# Designing a minibinder for a Filarioidea FERM domain-containing protein

The target was a FERM domain-containing protein from Filarioidea.

Target sequence: MQQHNVNQIDARAYFLEILEKWPNFGTTFFFVHNVVDGNEQTGECLLAVNKHGIKVITVKDREEILKIALTEIISTNRYSTQQGVFLDIKVGNQYRNRNITICTEQGTEISRLLGQYIYVDSENRAFITGIEQQELRI

Starting minibinder sequence: MLTKEELLKLFMDILVEVYTEQVESTLEASGDGKSGSVILHNFGPDLKNPVVFKSKKGKRLTRKEIKKELEKLAEENKDIFEEIADEYLQ

Backbone model:
């Protein structure tokens, strides 16, 4: 094996380990038109999605106004009305829950990404502790 | 042993490649003709200057367009890669 090729492999691995330590690495951001959470309605926001859950961040001030852990997500539902295209995310537990309503045309992508993270998380928990998946309405 | 310039190019190319894949996979069209957005976090540990990619109504960004924009951003943030290269060479 040539020394130059080994050095490139080592340097690549070094860099990738650094990237994985960045708090926002692996986070996908979606621009959304509107977020409704109970009586609070926020205009244009960023929806951040990663393996830990979701966050809502204002576009104007870059401030986090909502944070939902992956384990708090019960279900998602996409629908259209004459007012637009929406994604509802039901969050909480079996005793207390609420819907967060997001006005977005990317509801399919968001639901798919969340579903992938929830599935992976549930398999890891099932391997260790046998935890049931909540997104599938078990 | 790789030079600092070789490391810099390698690190920038890696990040561009990773983010190109992430943006491309997320921008797979919704299919209804409406515009959408994908925003990556900044080149670094903090979300200070998010990168915005938007799909346009009736036209999807190509991989080439995404990569070219990310290469520009990597160059604009070259100092981050230089710091990592300097640490590696120590």

All structures and effects on binding described here were computed, and none has been tested by experiment.

## The binder's first strand and the loop beyond it

The binder with S37K was predicted to be a comparable hit to the starting design, which remained the incumbent. On the binder's first strand, Ser37 had made a backbone hydrogen bond to target Gln106. Lysine lost that bond, but lay against Gln106 and formed a salt bridge with target Glu109, so one polar interaction may simply have replaced another.

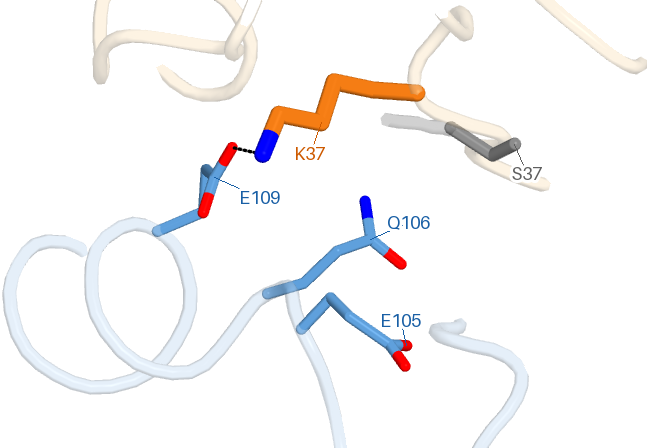
S37K near target Glu105, Gln106 and Glu109, with the old binder laid onto the new pose, the old side chain in gray, the new one in orange and target residues in blue. Here and below, any dashes link polar atoms that lie close in one sampled model; the text follows the consensus of the predictions, so the two can differ.

The computed binding call for N42P was a gain, and this design became the incumbent. Asn42, in the binder loop after the strand, had no consistent contact with the target, and proline only grazed target Trp22. So little contact hardly explains the gain. Proline restricts the backbone, and it may have held the loop in a shape suited to binding.

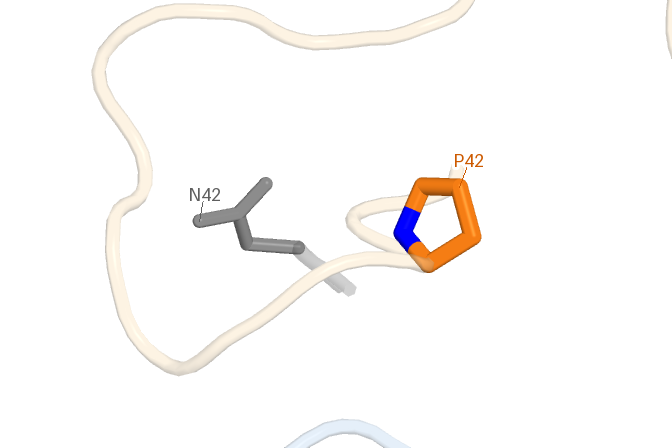
N42P, with no target residue near enough to be drawn.

Under S37L, the predicted affinity moved downward, and the swap was dropped. In the incumbent, binder Ser37 hydrogen-bonded to target Gln106 through both backbone and side chain, and leucine kept only the backbone bond. Unlike lysine, it offered no polar group in exchange, which probably mattered beside a glutamine and a glutamate.

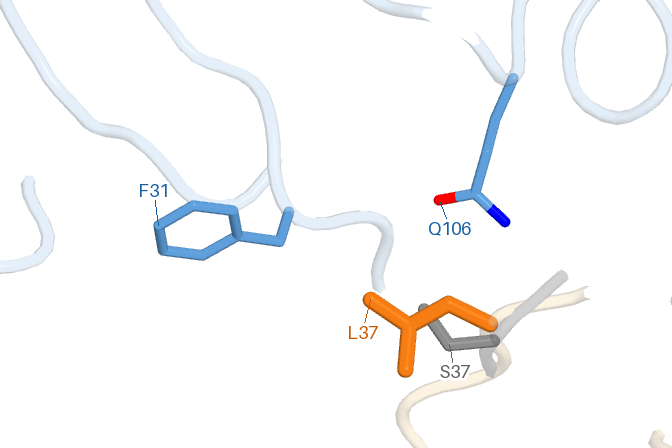
S37L beside target Phe31 and Gln106.

After P45L, the modelled binder held on to the target more loosely than the incumbent did, so proline stayed. Binder Pro45 had rested against target Pro23, whereas leucine merely brushed target Asn24. Contacts along the binder's first helix were reshuffled too. The proline ring may have supplied both a close fit and a loop shape that a flexible leucine could not maintain.

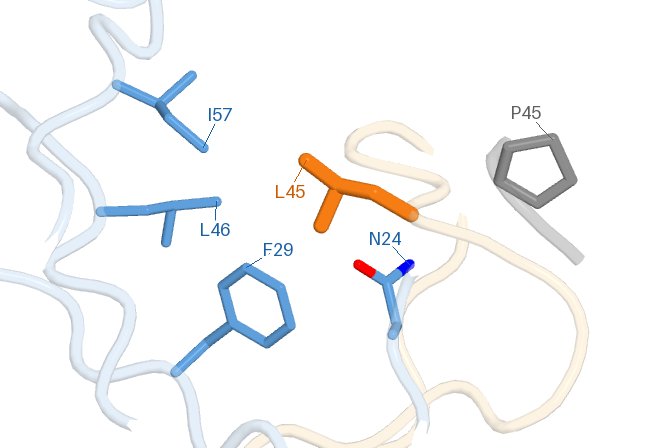
P45L near target Asn24, Phe29, Leu46 and Ile57, with the old binder laid onto the new pose.

The predicted affinity class for G44K was compromised, and the incumbent stood. Gly44, in the same binder loop, had no lasting target contact, and lysine hardly reached target Asn24. Farther away, binder Tyr19 lost target Phe25 and binder Ala29 lost target Glu109. Glycine permits backbone angles that other residues resist, so the cost may have come from distorting the loop.

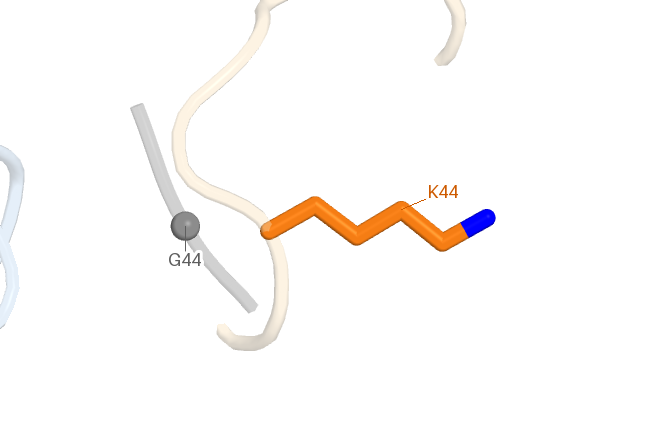
G44K, with no target residue within drawing range.

## The helices over target Phe15

After L15R, the binder was predicted to bind far more loosely, and leucine was retained. Leu15, on the binder's first helix, had nestled against target Phe15 and Leu19. Arginine still touched both and also reached target Trp22, while binder Tyr19 lost target Phe25. The likely problem was a charged group among hydrophobic side chains, where it would give up water without finding a countercharge.

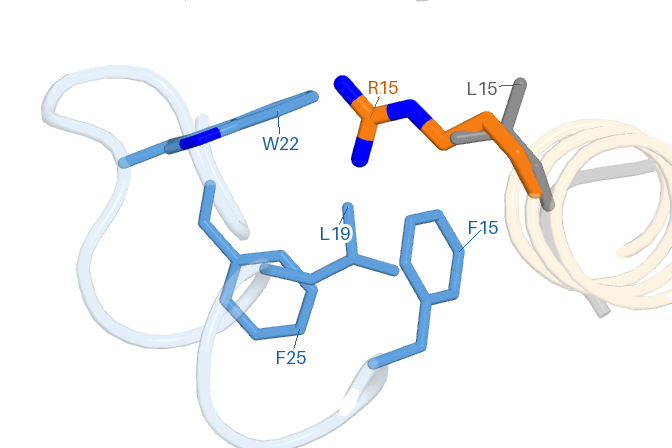
L15R among target Phe15, Leu19, Trp22 and Phe25.

The binder with I14V came out in the models as a hit comparable to the incumbent, and it was not adopted. Ile14, also on the binder's first helix, lay against target Arg12 and Phe15. Valine kept both contacts and added target Leu16, although binder Leu15 and Tyr19 lost their contacts with target Leu19 and Phe25, respectively. Isoleucine's extra carbon was apparently dispensable.

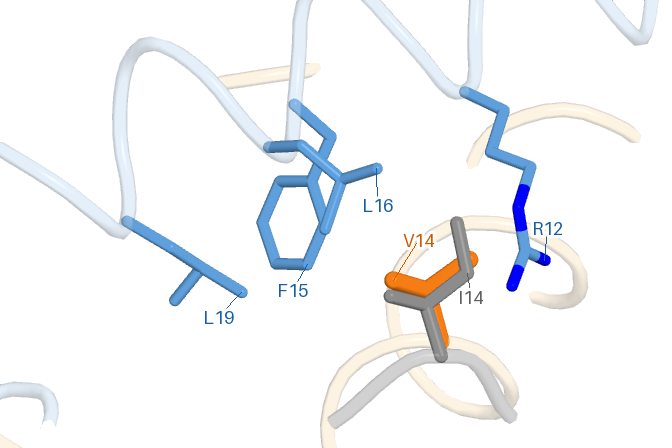
I14V with target Arg12, Phe15, Leu16 and Leu19.

For L2I+F11N+F81L, the predicted binding call was a loss, and none of the swaps was kept. Near the binder's N-terminus, Leu2 had touched target Asn7 and Gln8, while isoleucine only skimmed Asn7. Binder Phe11 had covered target Ala11 and Phe15, and asparagine retained just Phe15. On the binder's second helix, Leu81 met target Phe15 as Phe81 had. Putting a polar amide into this hydrophobic patch was a plausible cause, but the swaps were not separated.

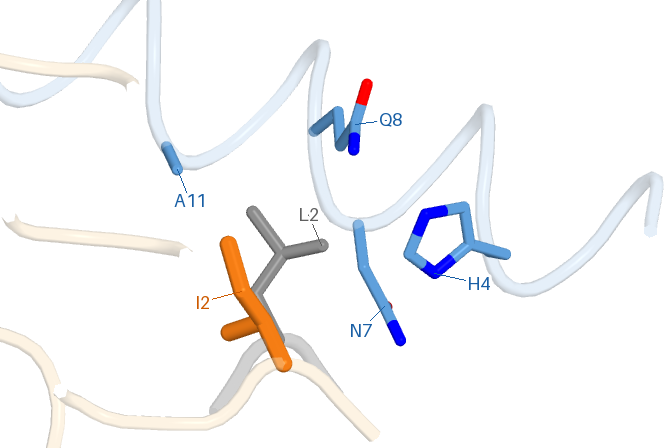
L2I near target His4, Asn7, Gln8 and Ala11.

Under I14M+Y19F+F81M, the computed affinity fell steeply, leaving the incumbent in place. Binder Met14 kept target Arg12 and Phe15 and added Leu16, much as valine had, and binder Met81 still met target Phe15. Binder Tyr19 had sat against target Phe25, but phenylalanine scarcely engaged it. The missing hydroxyl or the floppier methionines could have loosened the helical face, though no single swap could be blamed.

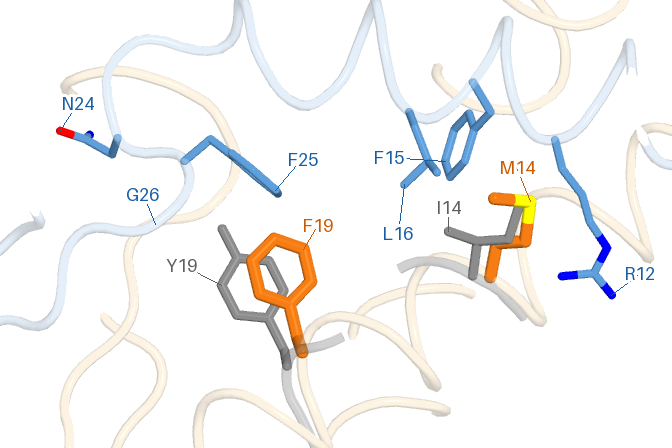
I14M and Y19F with target Arg12, Phe15, Leu16, Asn24, Phe25 and Gly26.

## Around target Phe29 and the neighbouring helices

After H41F+L47R+E87D, the binder was predicted to grip the target more tightly than the incumbent, and it took over with all three swaps added to N42P. In the binder loop, His41 had contacted target Phe29, and phenylalanine extended this to target Asn24, Leu46 and Arg62. Binder Leu47 had touched Phe29 and made a backbone hydrogen bond to Arg62, while arginine held no consistent contact. Binder residue 87, on the second helix, only grazed target Tyr14 in either form. The more hydrophobic ring at 41 was the most plausible source of the gain, although this design could not establish that.

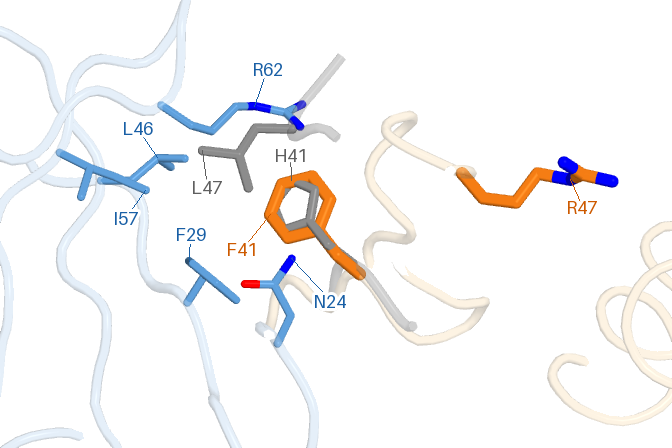
H41F and L47R with target Asn24, Phe29, Leu46, Ile57 and Arg62.

The expected affinity class for I14T was unaltered, and isoleucine stayed. Like valine, binder Thr14 kept target Arg12 and Phe15 and picked up Leu16. Binder Glu17 also formed a salt bridge with Arg12, while binder Leu15 lost target Trp22. Position 14 thus seemed to accept a smaller branched side chain, even a polar one, perhaps because it bordered the charged edge of the patch.

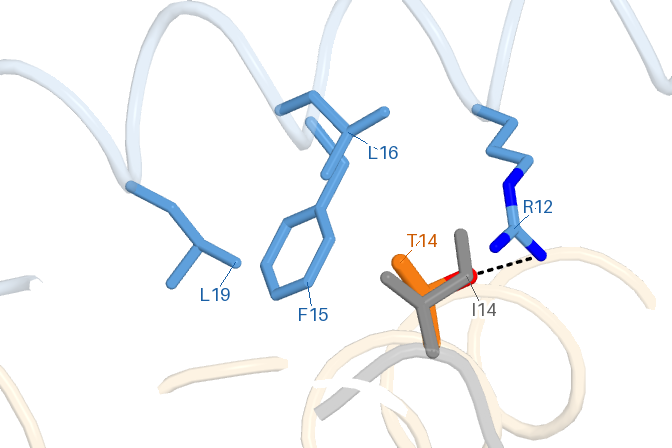
I14T with target Arg12, Phe15, Leu16 and Leu19.

After S30W+S37N+F41L, the models had the binder binding much more loosely, and the design was set aside. Ser30, on the binder's first helix, had touched target Glu109, and tryptophan added target Phe30, but binder Thr26 lost Phe30 and binder Ala29 lost target Arg112. Binder Asn37 gave up serine's hydrogen bonds to target Gln106. Binder Leu41 kept target Asn24 and Phe29 but no longer reached Leu46 or Arg62. Crowding, lost hydrogen bonds and the missing aromatic ring could each have contributed.

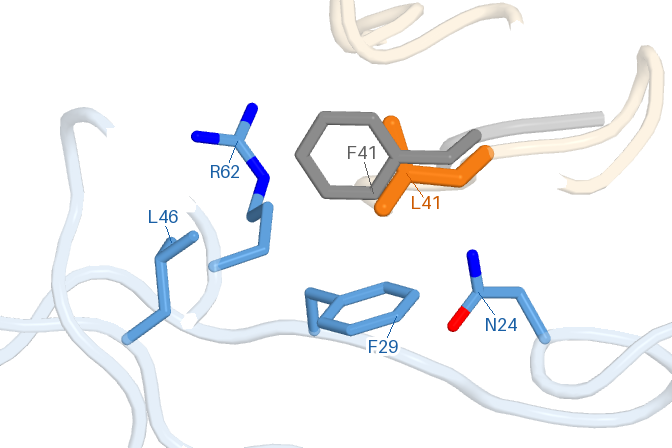
F41L with target Asn24, Phe29, Leu46 and Arg62.

The binder with S30M was a predicted hit on a par with the incumbent, which stood. Binder Met30 lay against target Glu109 just as serine had, with mixed gains and losses elsewhere. There was evidently room for a longer, flexible side chain but no apparent reward, and this did not settle whether a rigid tryptophan would fit.

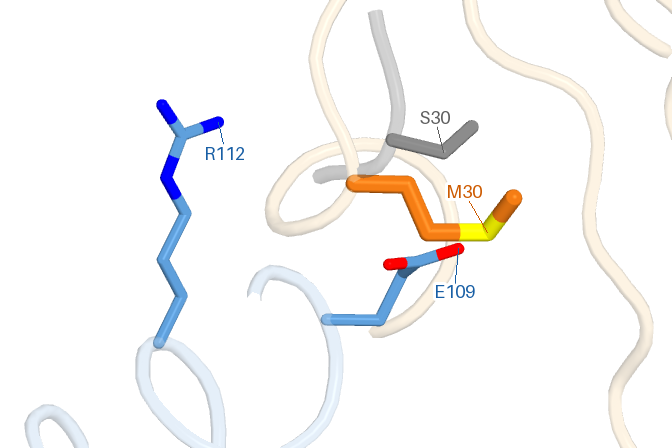
S30M beside target Glu109 and Arg112.

The computed call for G36D+I39G+D87E was a large loss, and the swaps were discarded. Ile39, on the binder's first strand, had paired with target Phe29 through a backbone hydrogen bond while its side chain lay against target Phe29 and Phe31. Glycine kept only the backbone bond. Binder residue 36 stayed marginal, with aspartate near target Glu105 and Gln106, as did binder residue 87 beside target Tyr14. Stripping the hydrophobic side chain from the strand was the leading suspect, though an acid near Glu105 might also have hurt.

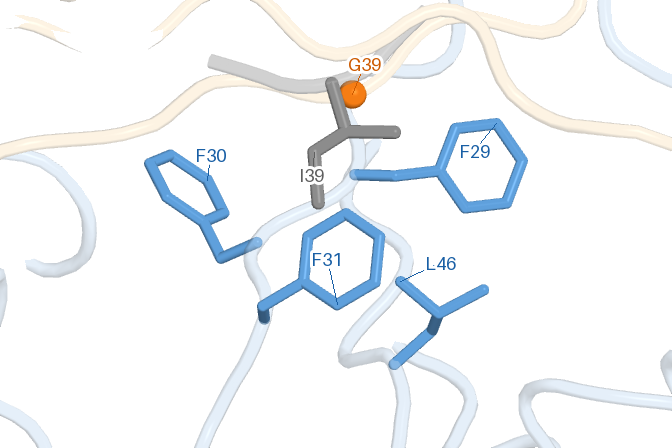
I39G with target Phe29, Phe30, Phe31 and Leu46.

Under P42R, the predicted affinity moved sharply downward, so proline remained. Binder Pro42 had only a glancing contact with target Trp22, whereas arginine brought a positive charge close to target Arg62. Binder Phe41 lost Arg62, and binder Pro45 lost target Pro23. Since neutral asparagine had also fared worse than proline, arginine probably both removed a useful backbone restraint and added repulsion.

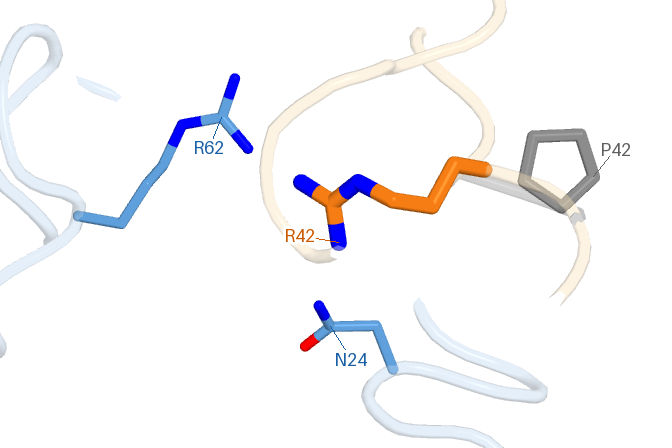
P42R near target Asn24 and Arg62.

## Contacts along the target's N-terminal helix

After F43N+I84V+Y88F, the modelled binder held the target far more loosely than the incumbent did, and nothing was carried forward. Ile84, on the binder's second helix, had contacted target Tyr14, Phe15 and Ile18, and the shorter valine lost Phe15. Binder Phe88 kept tyrosine's contacts with target Ala11 and Tyr14 and added Asp10. Binder residue 43 only brushed target Trp22 before and after, though its ring might have supported the loop from within.

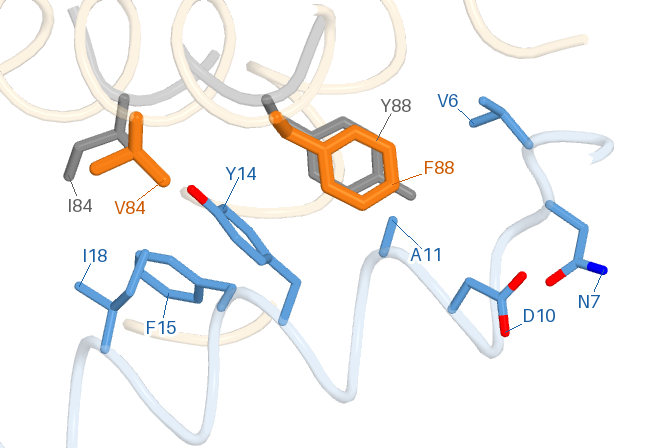
Y88F and I84V with target Asp10, Ala11, Tyr14, Phe15 and Ile18.

For Y88F alone, the predicted affinity class was unaltered, and the incumbent kept its tyrosine. Binder Phe88 again met target Asp10, Ala11 and Tyr14, so the ring appeared sufficient without its hydroxyl. This pointed to F43N, I84V or a combined effect as the cause of the preceding loss.

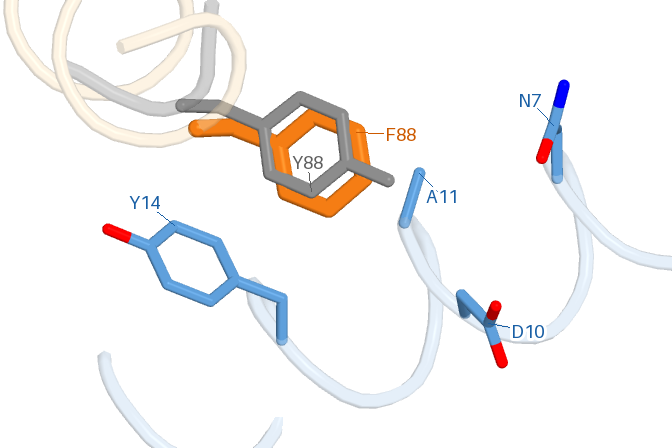
Y88F with target Asn7, Asp10, Ala11 and Tyr14.

After L2Q, the binder was expected to bind as before, and the swap was not kept. Binder Leu2 had rested on target Asn7 and Gln8, while glutamine found no stable partner. These terminal contacts seemed to be worth little, which also made L2I a less likely cause of the earlier loss with F11N and F81L.

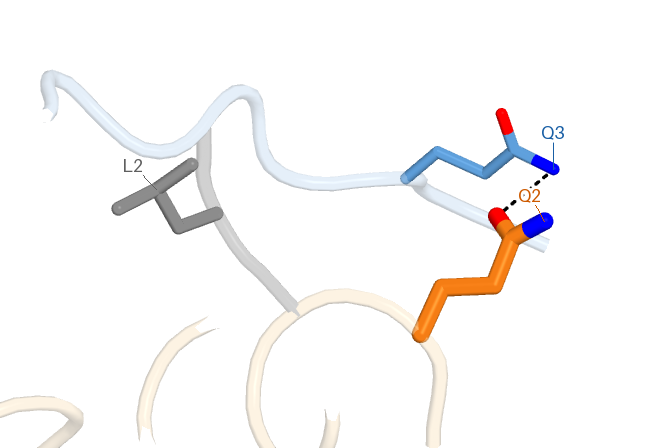
L2Q near target Gln3, with the old binder laid onto the new pose.

## The loop beside target Arg62

The binder with R47L was predicted to be a stronger hit than the incumbent and replaced it. Binder Arg47 had lacked a consistent partner. The restored leucine settled against target Phe29 and Ile57 and regained the backbone hydrogen bond to target Arg62, outweighing, it seemed, some contacts lost elsewhere. A hydrophobic side chain probably suited this site better than a positive charge near Arg62. The earlier gain with H41F+L47R+E87D had therefore likely come in spite of L47R.

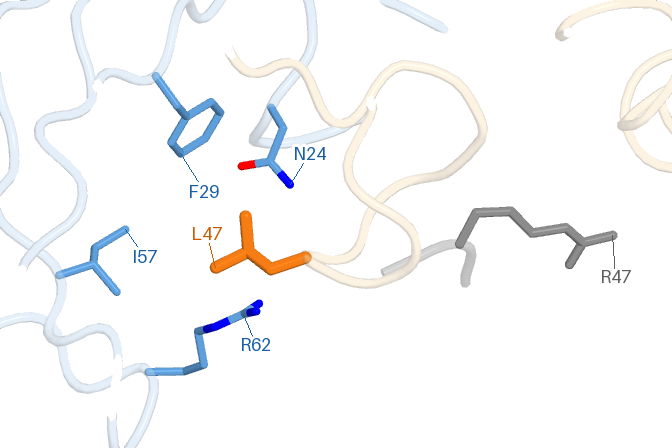
R47L with target Asn24, Phe29, Ile57 and Arg62, with the old binder laid onto the new pose.

## What the target wants from a binder

The best design carried H41F+N42P+E87D. It was predicted to bind far better than the starting design, and its interface was modelled with confidence.

Final minibinder sequence: MLTKEELLKLFMDILVEVYTEQVESTLEASGDGKSGSVILFPFGPDLKNPVVFKSKKGKRLTRKEIKKELEKLAEENKDIFEEIADDYLQ

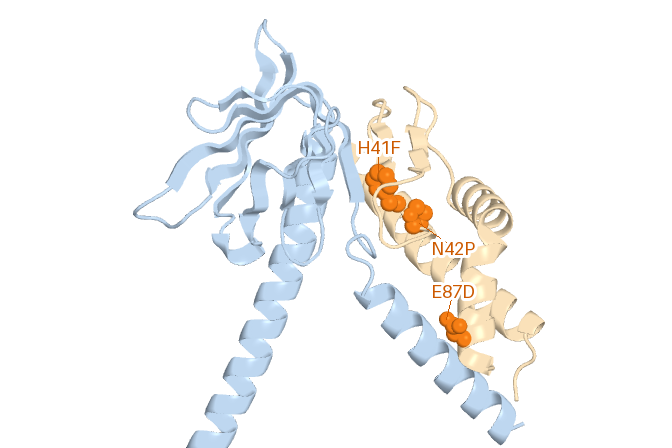
The whole final complex, with the target in pale blue, the binder in pale orange and side chains that differ from the start as orange spheres.

The predictions favored hydrophobic cover for the target's helical patch around Ala11, Tyr14, Phe15 and Ile18, supplied by binder Phe11, Leu15, Phe81, Ile84 and Tyr88. Charge at binder position 15 was strongly disfavored, while the evidence for 11, 81 and 84 came only from combined swaps. Nearby, binder Tyr19 lay against target Phe25 and hydrogen-bonded to the Gly26 backbone, and binder Gln22, never varied, hydrogen-bonded to target Thr27 and Thr28.

Around target Phe29, the models favored strand pairing with a hydrophobic side chain at binder position 39, leucine at 47 and probably phenylalanine at 41, although neither 39 nor 41 was changed alone. The binder loop did best with Pro42, Gly44 and Pro45, and position 37 with serine or lysine facing target Gln106 and Glu109. Binder positions 2, 14, 30 and 88 tolerated the single swaps tried without improving, and Asp87 had no demonstrated benefit.

The predictions argued against charge in the hydrophobic patch, arginine at binder positions 42 and 47 near target Arg62, leucine in place of the polar residue at 37, and giving up the loop's prolines or glycine.